Variants of a minibinder against a fungal acetyltransferase

The target is the N-acetyltransferase domain of the mitochondrial amino-acid acetyltransferase from Pyrenophora tritici-repentis.

Target sequence: NPSIELADDPRINFPKLVDLIDDSFQRKLHPKNYLDRIHGRVAGIIIAGDYEGGAICTWETPKSLQGATPPSVLTPDSPYWIPYLDKFAVLTSSQGSGGVSDIVWAALTRTCFPDGVVWRSRTSNPVNKWYQERSMGMWKLPGDQWTMFWTTEGIVGGWEQGKWGDVDDAKKRD

Starting 64-residue minibinder: SDVDTSGLSPSEKFLFEINERLSAADSDDNANNAPLAPSARGARARVWILLKDGEMKEYLIEVD

The predicted pose of the binder on its target:
């Protein structure tokens, strides 16, 4: 099965996608380092309008399983892999309009991953109220730097049914 | 890791380990750092979506 390679896919304007992320995050993405990090794990790409907003989603797995030999092709039903929202970006010029972030979010949660998606955010991030309103659950991790969020009970159900290894519970809001 | 995890359930360990792997990869927030506008019910836009199966499709997305 083919993998999505962002820099080489002719359907994606990768420099423009990088510009969107740079603008939204107000800092430079290091494209070579970023591409190396996500190589072989891209789960989906969302591009709204003329790169006014977008998302990069990856398949992620726990650290203890990092050395396991995954399938040659990642699928949503592979054990130990979850869809993860790695980058969620909206141009600064578009952030005040109120539509672009919600459009990307609807694409993410209704079209791409209706069975659930996970993401993290720094616990102090002022955006977290926006995320909380759109999440099924959240957890302030030990160490107090990061909060994890998720969208559906399907994520929790997968943990409880052993879909993700030894998972027996998902902690909703703490 | 210096953080004590001995009391975590399997589900909590699962999420904690996802976070540890992301942090080891020098990953940053995936959040937009600027304030996001309130919900814009009825907003519509064309969205290109490329999923793992390799098919890129255009959708007309409307915010409920």
């Amino acid at each position: 099965n083919p993998s999505i390679e962002l820099a080489d896919d002719p359907r994606i304007n990768f420099p423009k996608l990088v510009d969107l992320i740079d603008d939204s995050f107000q800092r430079k993405l290091h494209p070579k380092n970023y591409l190396d990090r996500i190589h072989g794990r891209v789960a989906g790409i969302i591009i709204a309008g003329d790169y006014e907003g977008g998302a990069i989603c990856t398949w992620e797995t726990p650290k203890s399983l990092q050395g396991a030999t995954p399938p040659s092709v990642l699928t949503p039903d592979s054990p130990y892999w979850i869809p993860y929202l790695d980058k969620f970006a909206v141009l600064t010029s578009s952030q005040g309009s109120g539509g672009v972030s919600d459009i990307v979010w609807a694409a993410l949660t209704r079209t791409c991953f209706p069975d659930g998606v996970v993401w993290r955010s720094r616990t102090s991030n002022p955006v977290n109220k926006w995320y909380q309103e759109r999440s099924m659950g959240m957890w302030k991790l030990p160490g107090d730097q990061w909060t994890m969020f998720w969208t559906t009970e399907g994520i929790v159900g997968g943990w409880e049914q052993g879909k993700w290894g030894d998972v027996d519970d998902a902690k909703k809001r703490d | 890791s210096d953080v004590d995890t001995s009391g975590l359930s399997p589900s909590e360990k699962f999420l904690f380990e996802i976070n540890e792997r992301l942090s080891a990869a020098d990953s940053d927030d995936n959040a937009n750092n600027a304030p996001l506008a309130p919900s814009a019910r009825g907003a519509r836009a064309r969205v290109w979506i490329l999923l793992k199966d390799g098919e890129m499709k255009e959708y007309l997305i409307e915010v409920d």

Binding has not been measured, and every structure and outcome here is a computed prediction.

What does P38L do in a binder loop? The variant ranks about the same as the start, which is kept. Proline only grazes target D102 and leucine only grazes target Q95, so the larger hydrophobic side chain seems to find nowhere to bury itself.

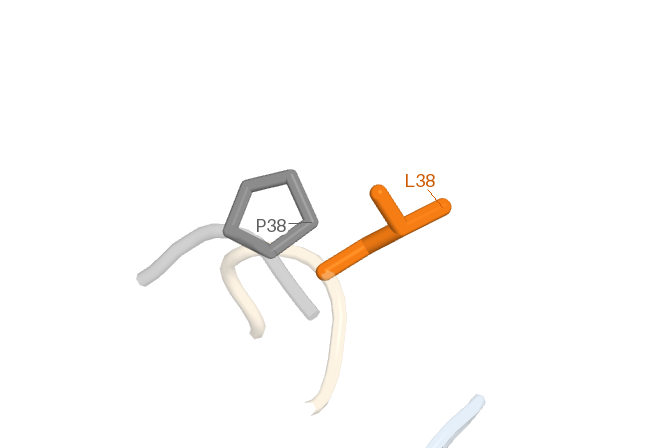
P38L, with no target residue near enough to draw; close-ups show the old side chain in gray, the new in orange and target residues in blue. Only one of the repeated predictions is pictured each time, with dashes for its possible hydrogen bonds; some don't hold up in repeat predictions, and the text doesn't count them.

How does N30S/S39R compare with the start? It ranks slightly better and becomes the best design so far. In the binder loop, N30 hardly meets the target, whereas S30 hydrogen bonds to target S121 and the backbone of R122. Binder R39 lies near the like charge of target R134. The serine looks the likelier contributor, but neither replacement is tested alone.

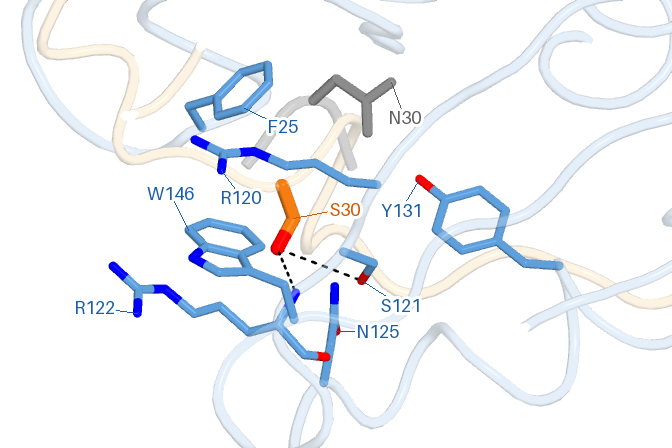
N30S among target residues including R120, S121 and R122.

What follows from adding E12D/A40N? Predicted binding hardly changes, and the pair is dropped. The shorter acid at binder helix position 12 still rests against target W139. Loop residue N40 reaches target G99 and keeps the backbone hydrogen bond to target D102, which needs no particular side chain.

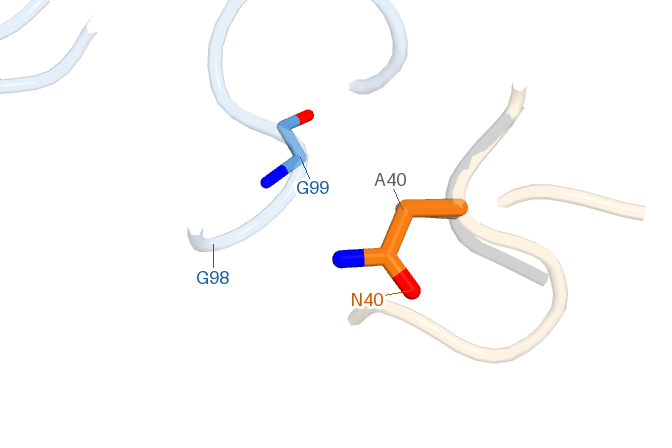
A40N beside target G98 and G99.

Does R21T/L36I alter the ranking? It ties with the best design so far and is set aside. Binder helix position 21 loses a salt bridge to target E60, but escapes the like charge of target R41 and hydrogen bonds to Q66 and the T61 and K63 backbones. These effects may cancel. In the binder loop, I36 touches target P126 as well as V127.

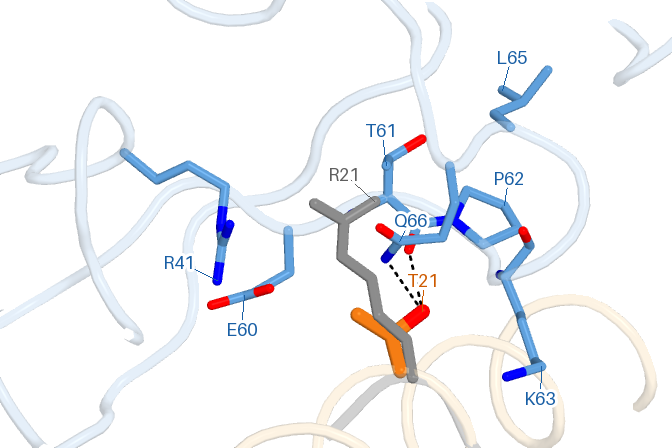
R21T with target R41, E60, T61, K63 and Q66.

What happens with A37H in the same loop? The variant performs comparably in silico and is not kept. Alanine makes little contact, while histidine lies against target Q95 and S101 and hydrogen bonds to the G96 backbone. Losses elsewhere, including the salt bridge from binder D64 to target R110, may offset this.

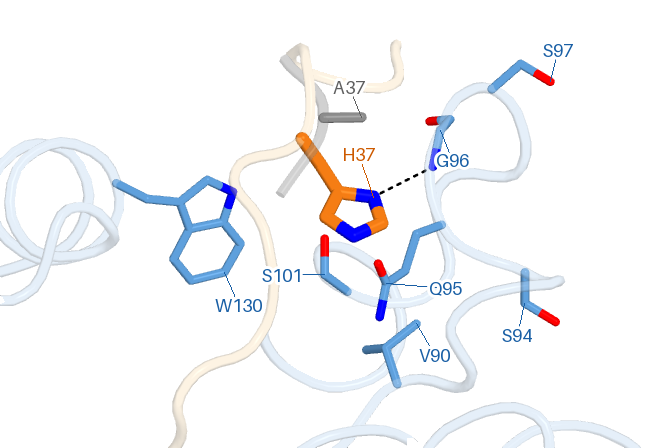
A37H near target Q95, G96 and S101.

How does the helix take A25D? Binding is predicted to stay much the same, so A25 remains. Where alanine just brushes target R37, aspartate settles against it and forms a salt bridge with target R41. An acid suits this basic patch, but binder R21 loses its bridge to target E60, perhaps making an even trade.

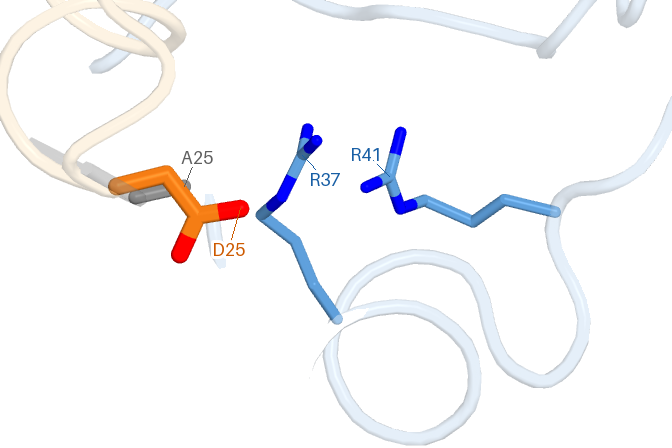
A25D with target R37 and R41.

Where does L36I/R44M rank? It comes out about level and is left behind. Binder loop position 36 gives up its contact with target V127, and strand position 44 only skims target I103 as either arginine or methionine. Neither side chain appears to carry much of the interface.

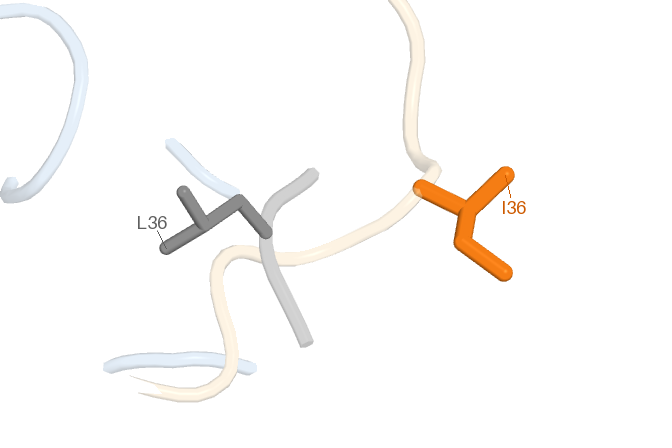
L36I, with the old binder laid onto the new pose and no target residue near enough to draw.

What is the effect of N32R alone? It is predicted to improve binding and is carried forward. Binder loop residue N32 touches target F88 and hydrogen bonds to its backbone, while R32 lies along target F25 and R27. Arginine's long side chain may cover that surface well enough to outweigh the like charge of R27. New salt bridges from binder K13 and E17 to target D168 and K171, respectively, could also contribute.

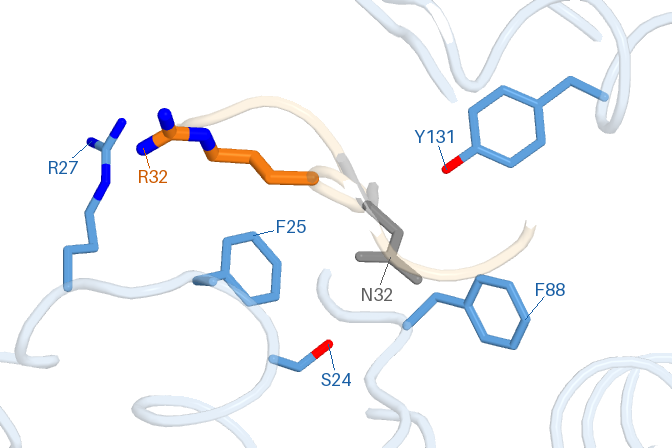
N32R with target F25, R27 and F88.

How does E12L/L22Q/A34S/L36S fare? Its rank is essentially unchanged, and none of the four is kept. In the binder helix, L12 still meets target W139, and Q22 preserves the contacts with target Y84 and R120 while hydrogen bonding to R37 and E60. That site apparently accepts a polar side chain. In the binder loop, S34 settles against target V127 and W130, and S36 has no lasting partner.

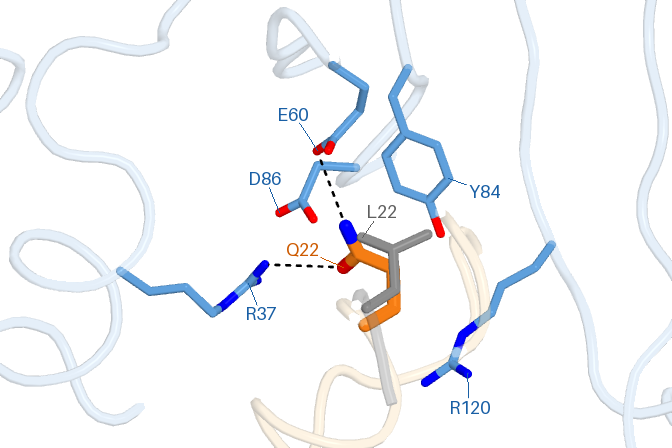
L22Q amid target R37, E60, Y84 and R120.

What comes of removing an aromatic ring with F14A? The variant is expected to bind about as well, and F14 stays. At this helix position alanine still touches target P62 and W159 but no longer reaches I82 or V167. The ring seems dispensable, possibly because other contacts form, such as binder L15 with target V156.

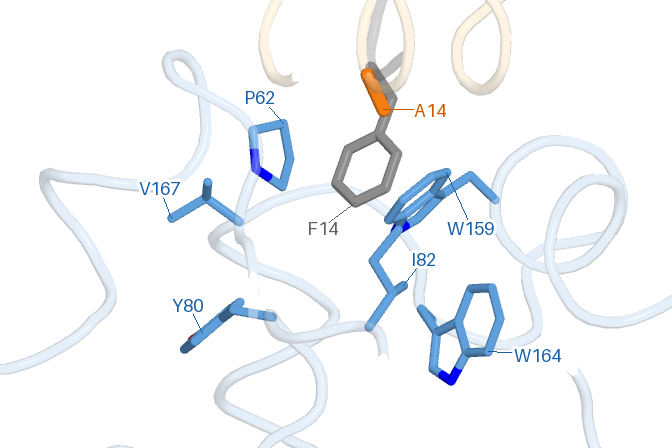
F14A with target P62, I82, W159 and V167.

Does R46I/W48S matter to the binder's first strand? It makes little difference in silico and is not adopted. Both positions keep their backbone hydrogen bonds, to target G49 and I47 respectively. Strand pairing runs through the main chain, which probably explains why such different side chains are tolerated.

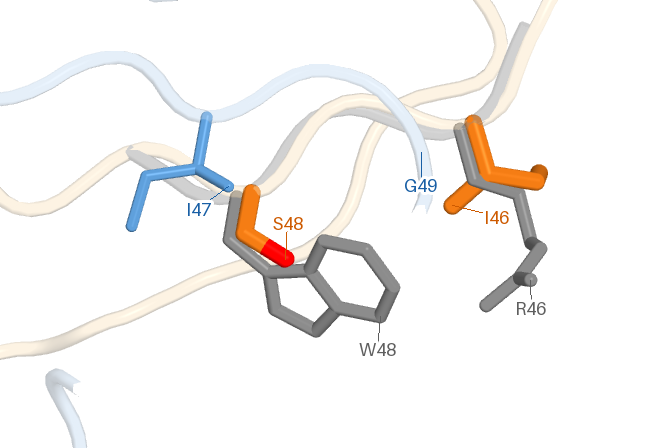
R46I/W48S alongside target I47 and G49.

What about D28Q/D29N/S30Q/L51Y? It ranks alongside the best design so far, which stands. The binder loop loses salt bridges to target R27 and R122, along with the backbone pairing of binder S30 to target F88 and R120. However, binder Q30 takes over the hydrogen bonds that D29 made to target S121 and N125, and binder N29 finds target Y84 and D86, so the loop seems to compensate. Strand position 51 still touches target C112.

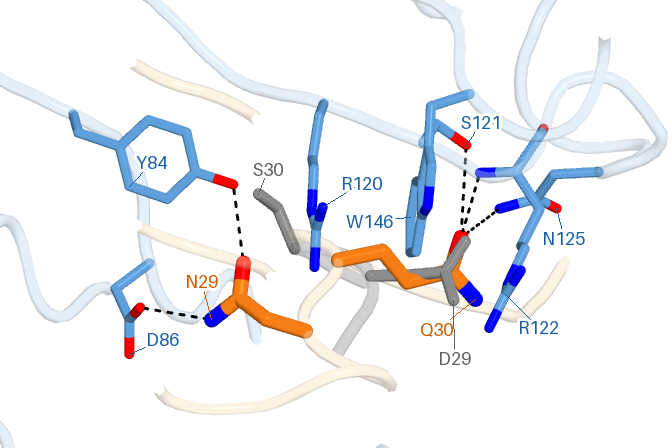
D29N/S30Q with target Y84, D86, S121, R122 and N125.

How does the helix respond to I18W/N19Q? The variant underperforms in silico and is discarded. Binder Q19 keeps asparagine's contacts with target R120, L141 and W146. Binder W18 leaves target T61 and P62, which isoleucine touched, and extends toward Y84, V118 and M148. The bulky ring may shift how the helix sits, though its effect is not separated from that of N19Q.

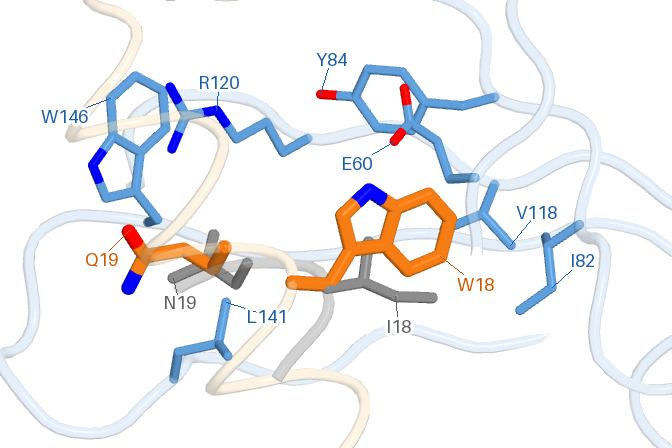
I18W/N19Q with target I82, Y84, V118, R120 and W146.

What does N19H/S23T/D26G/W48S bring? It slightly outperforms the best design so far in silico, and all four replacements are kept. Binder helix residues H19 and T23 hydrogen bond to target R120 as their predecessors did. Loop position 26 still has no stable partner, and binder S48 maintains the backbone pairing with target I47. The contacts do not explain the gain.

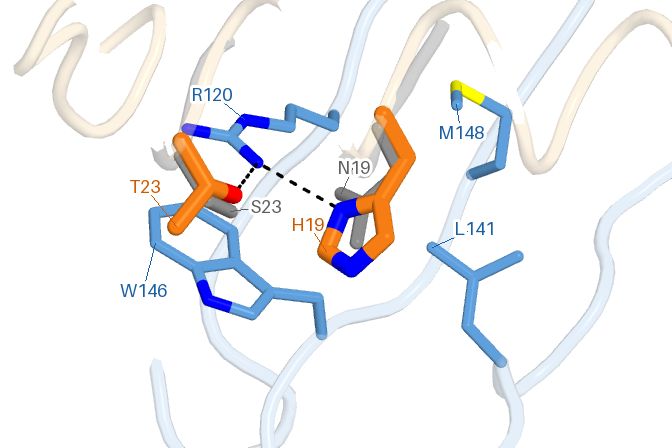
N19H/S23T near target R120, L141 and W146.

How does R39S/A40R/L50Q/K52P compare? It is expected to be a weaker binder and is rejected. Binder P52 loses the backbone hydrogen bond to target A43, consistent with proline having no amide hydrogen. Binder Q50 gives up leucine's contacts with target R11 and I12 and hydrogen bonds to D9. In the binder loop, S39 remains peripheral and R40 adds contacts with target S97 and G98. Disruption at the strand's end is a plausible cause, but no replacement is isolated.

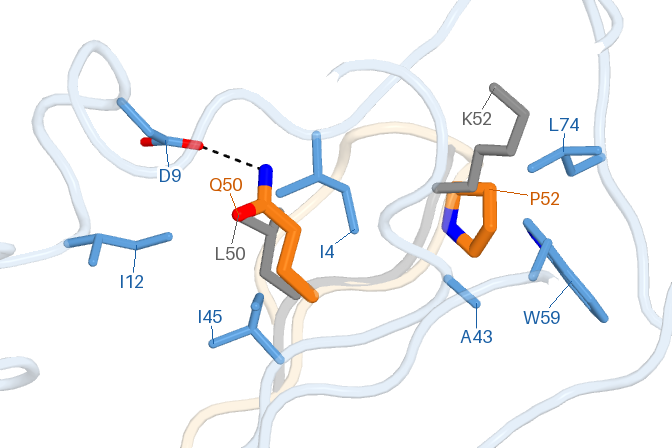
L50Q/K52P with target I4, D9, I12, A43 and I45.

Does exchanging one basic residue for another in R39K matter? Predicted binding is nearly unchanged, so R39 stays. Arginine sits at the fringe of target D102 and R134, while lysine lies against D102 without forming a salt bridge. This loop position seems to contribute little with either.

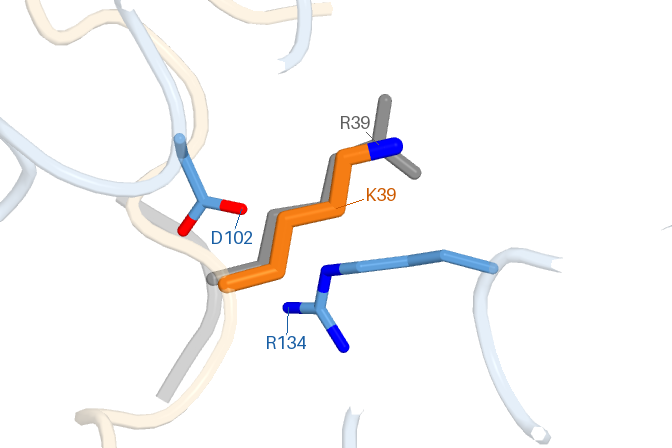
R39K with target D102 and R134.

What results from L8F/L51N? The pair is predicted to improve binding slightly and joins the best design so far. Binder loop residue F8 keeps leucine's contact with target W139 and also reaches P142. On the strand, N51 leaves target C112, while its neighbors L50 and K52 gain contacts with target I45 and W59. Either the broader aromatic surface or the resettled strand could be responsible.

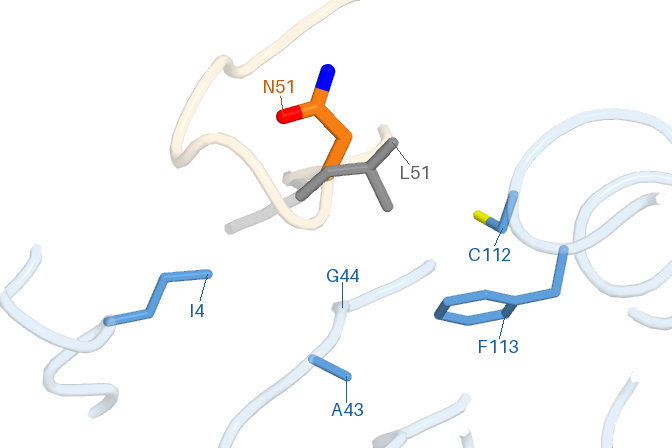
L51N with target I4, A43 and C112.

Where does E12V/I18L/D28Y/R46H land? It ranks about equally and is not carried forward. In the binder helix, V12 retains target W139, and L18 moves from target T61, P62 and I82 to E60, Y84 and M148. Loop position 28 trades salt bridges with target R27 and R122 for contacts with F25, R27 and K87, while strand residue H46 still pairs with target G49. The exchanges appear to balance.

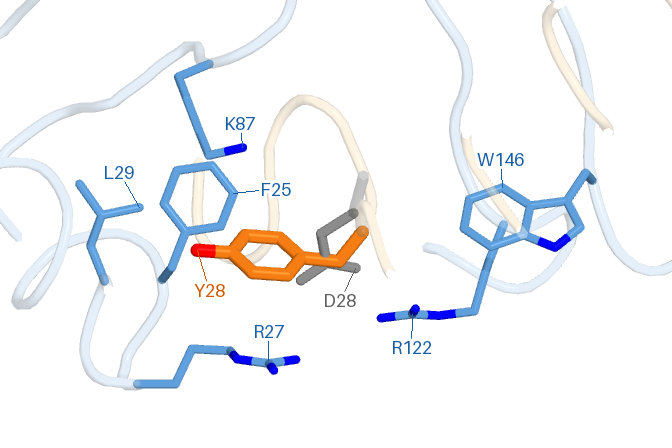
D28Y among target F25, R27, K87 and R122.

How does L22H/N33V perform? It shows no clear change in silico and is dropped. Binder helix residue H22 stays against target Y84 and R120 and hydrogen bonds to E60, again suggesting room for a polar group. Binder loop position 33 exchanges a hydrogen bond to the target S24 backbone for contact with target Q95.

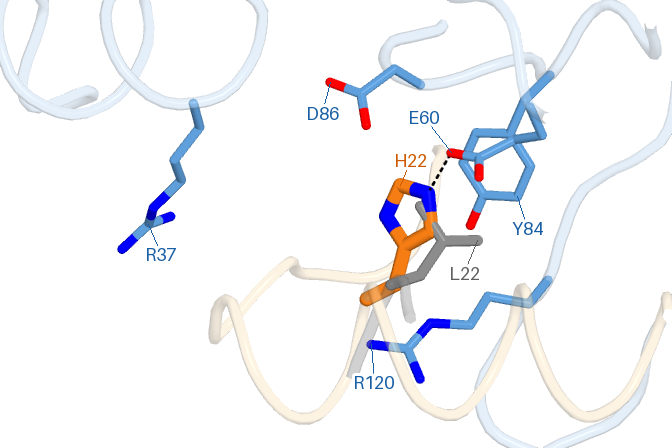
L22H with target E60, Y84 and R120.

The best design overall carries L8F/N19H/S23T/D26G/S39R/W48S/L51N together with the neighboring loop replacements N30S/N32R. It ranks far better than the start, and its interface is predicted with confidence.

Final sequence: SDVDTSGFSPSEKFLFEIHERLTAAGSDDSARNAPLAPRARGARARVSILNKDGEMKEYLIEVD

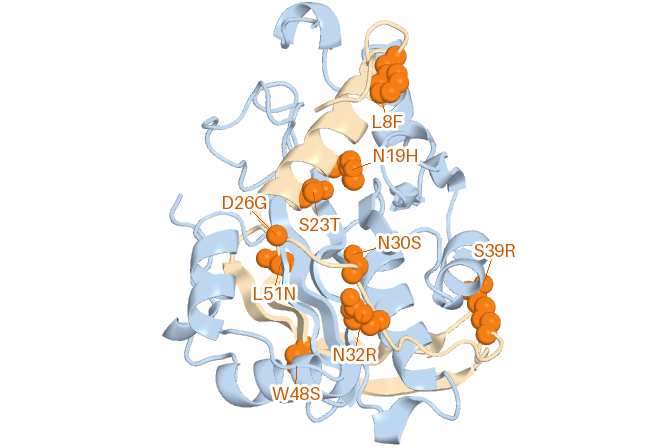
The final complex, with the target in pale blue, the binder in pale orange and side chains that differ from the start as orange spheres.

The predictions favor a binder that engages this target through a helix, a long loop and a paired strand. In and just before the helix, hydrophobic residues at binder positions 8, 15 and 16 cover the surface around target W139, and hydrogen-bonding side chains at 19 and 23 meet target R120. A medium aliphatic residue suits position 18, while positions 12, 14, 21 and 22 tolerate quite different side chains.

In the loop, the best-supported preference is arginine at binder position 32, against target F25, the only replacement predicted to help when made alone. Polar residues at binder positions 29 and 30 supply hydrogen bonds around target R120 to R122, in more than one workable arrangement. Positions 36 to 39 appear permissive.

Along the strand, the predictions favor intact backbone pairing from binder positions 46, 48, 50 and 52 to target G49, I47, I45 and A43, and the final design keeps hydrophobic side chains at 47, 49 and 50. They argue for caution with tryptophan at 18, glutamine at 50 and proline at 52, although each appears in a worse-ranking variant only alongside other replacements.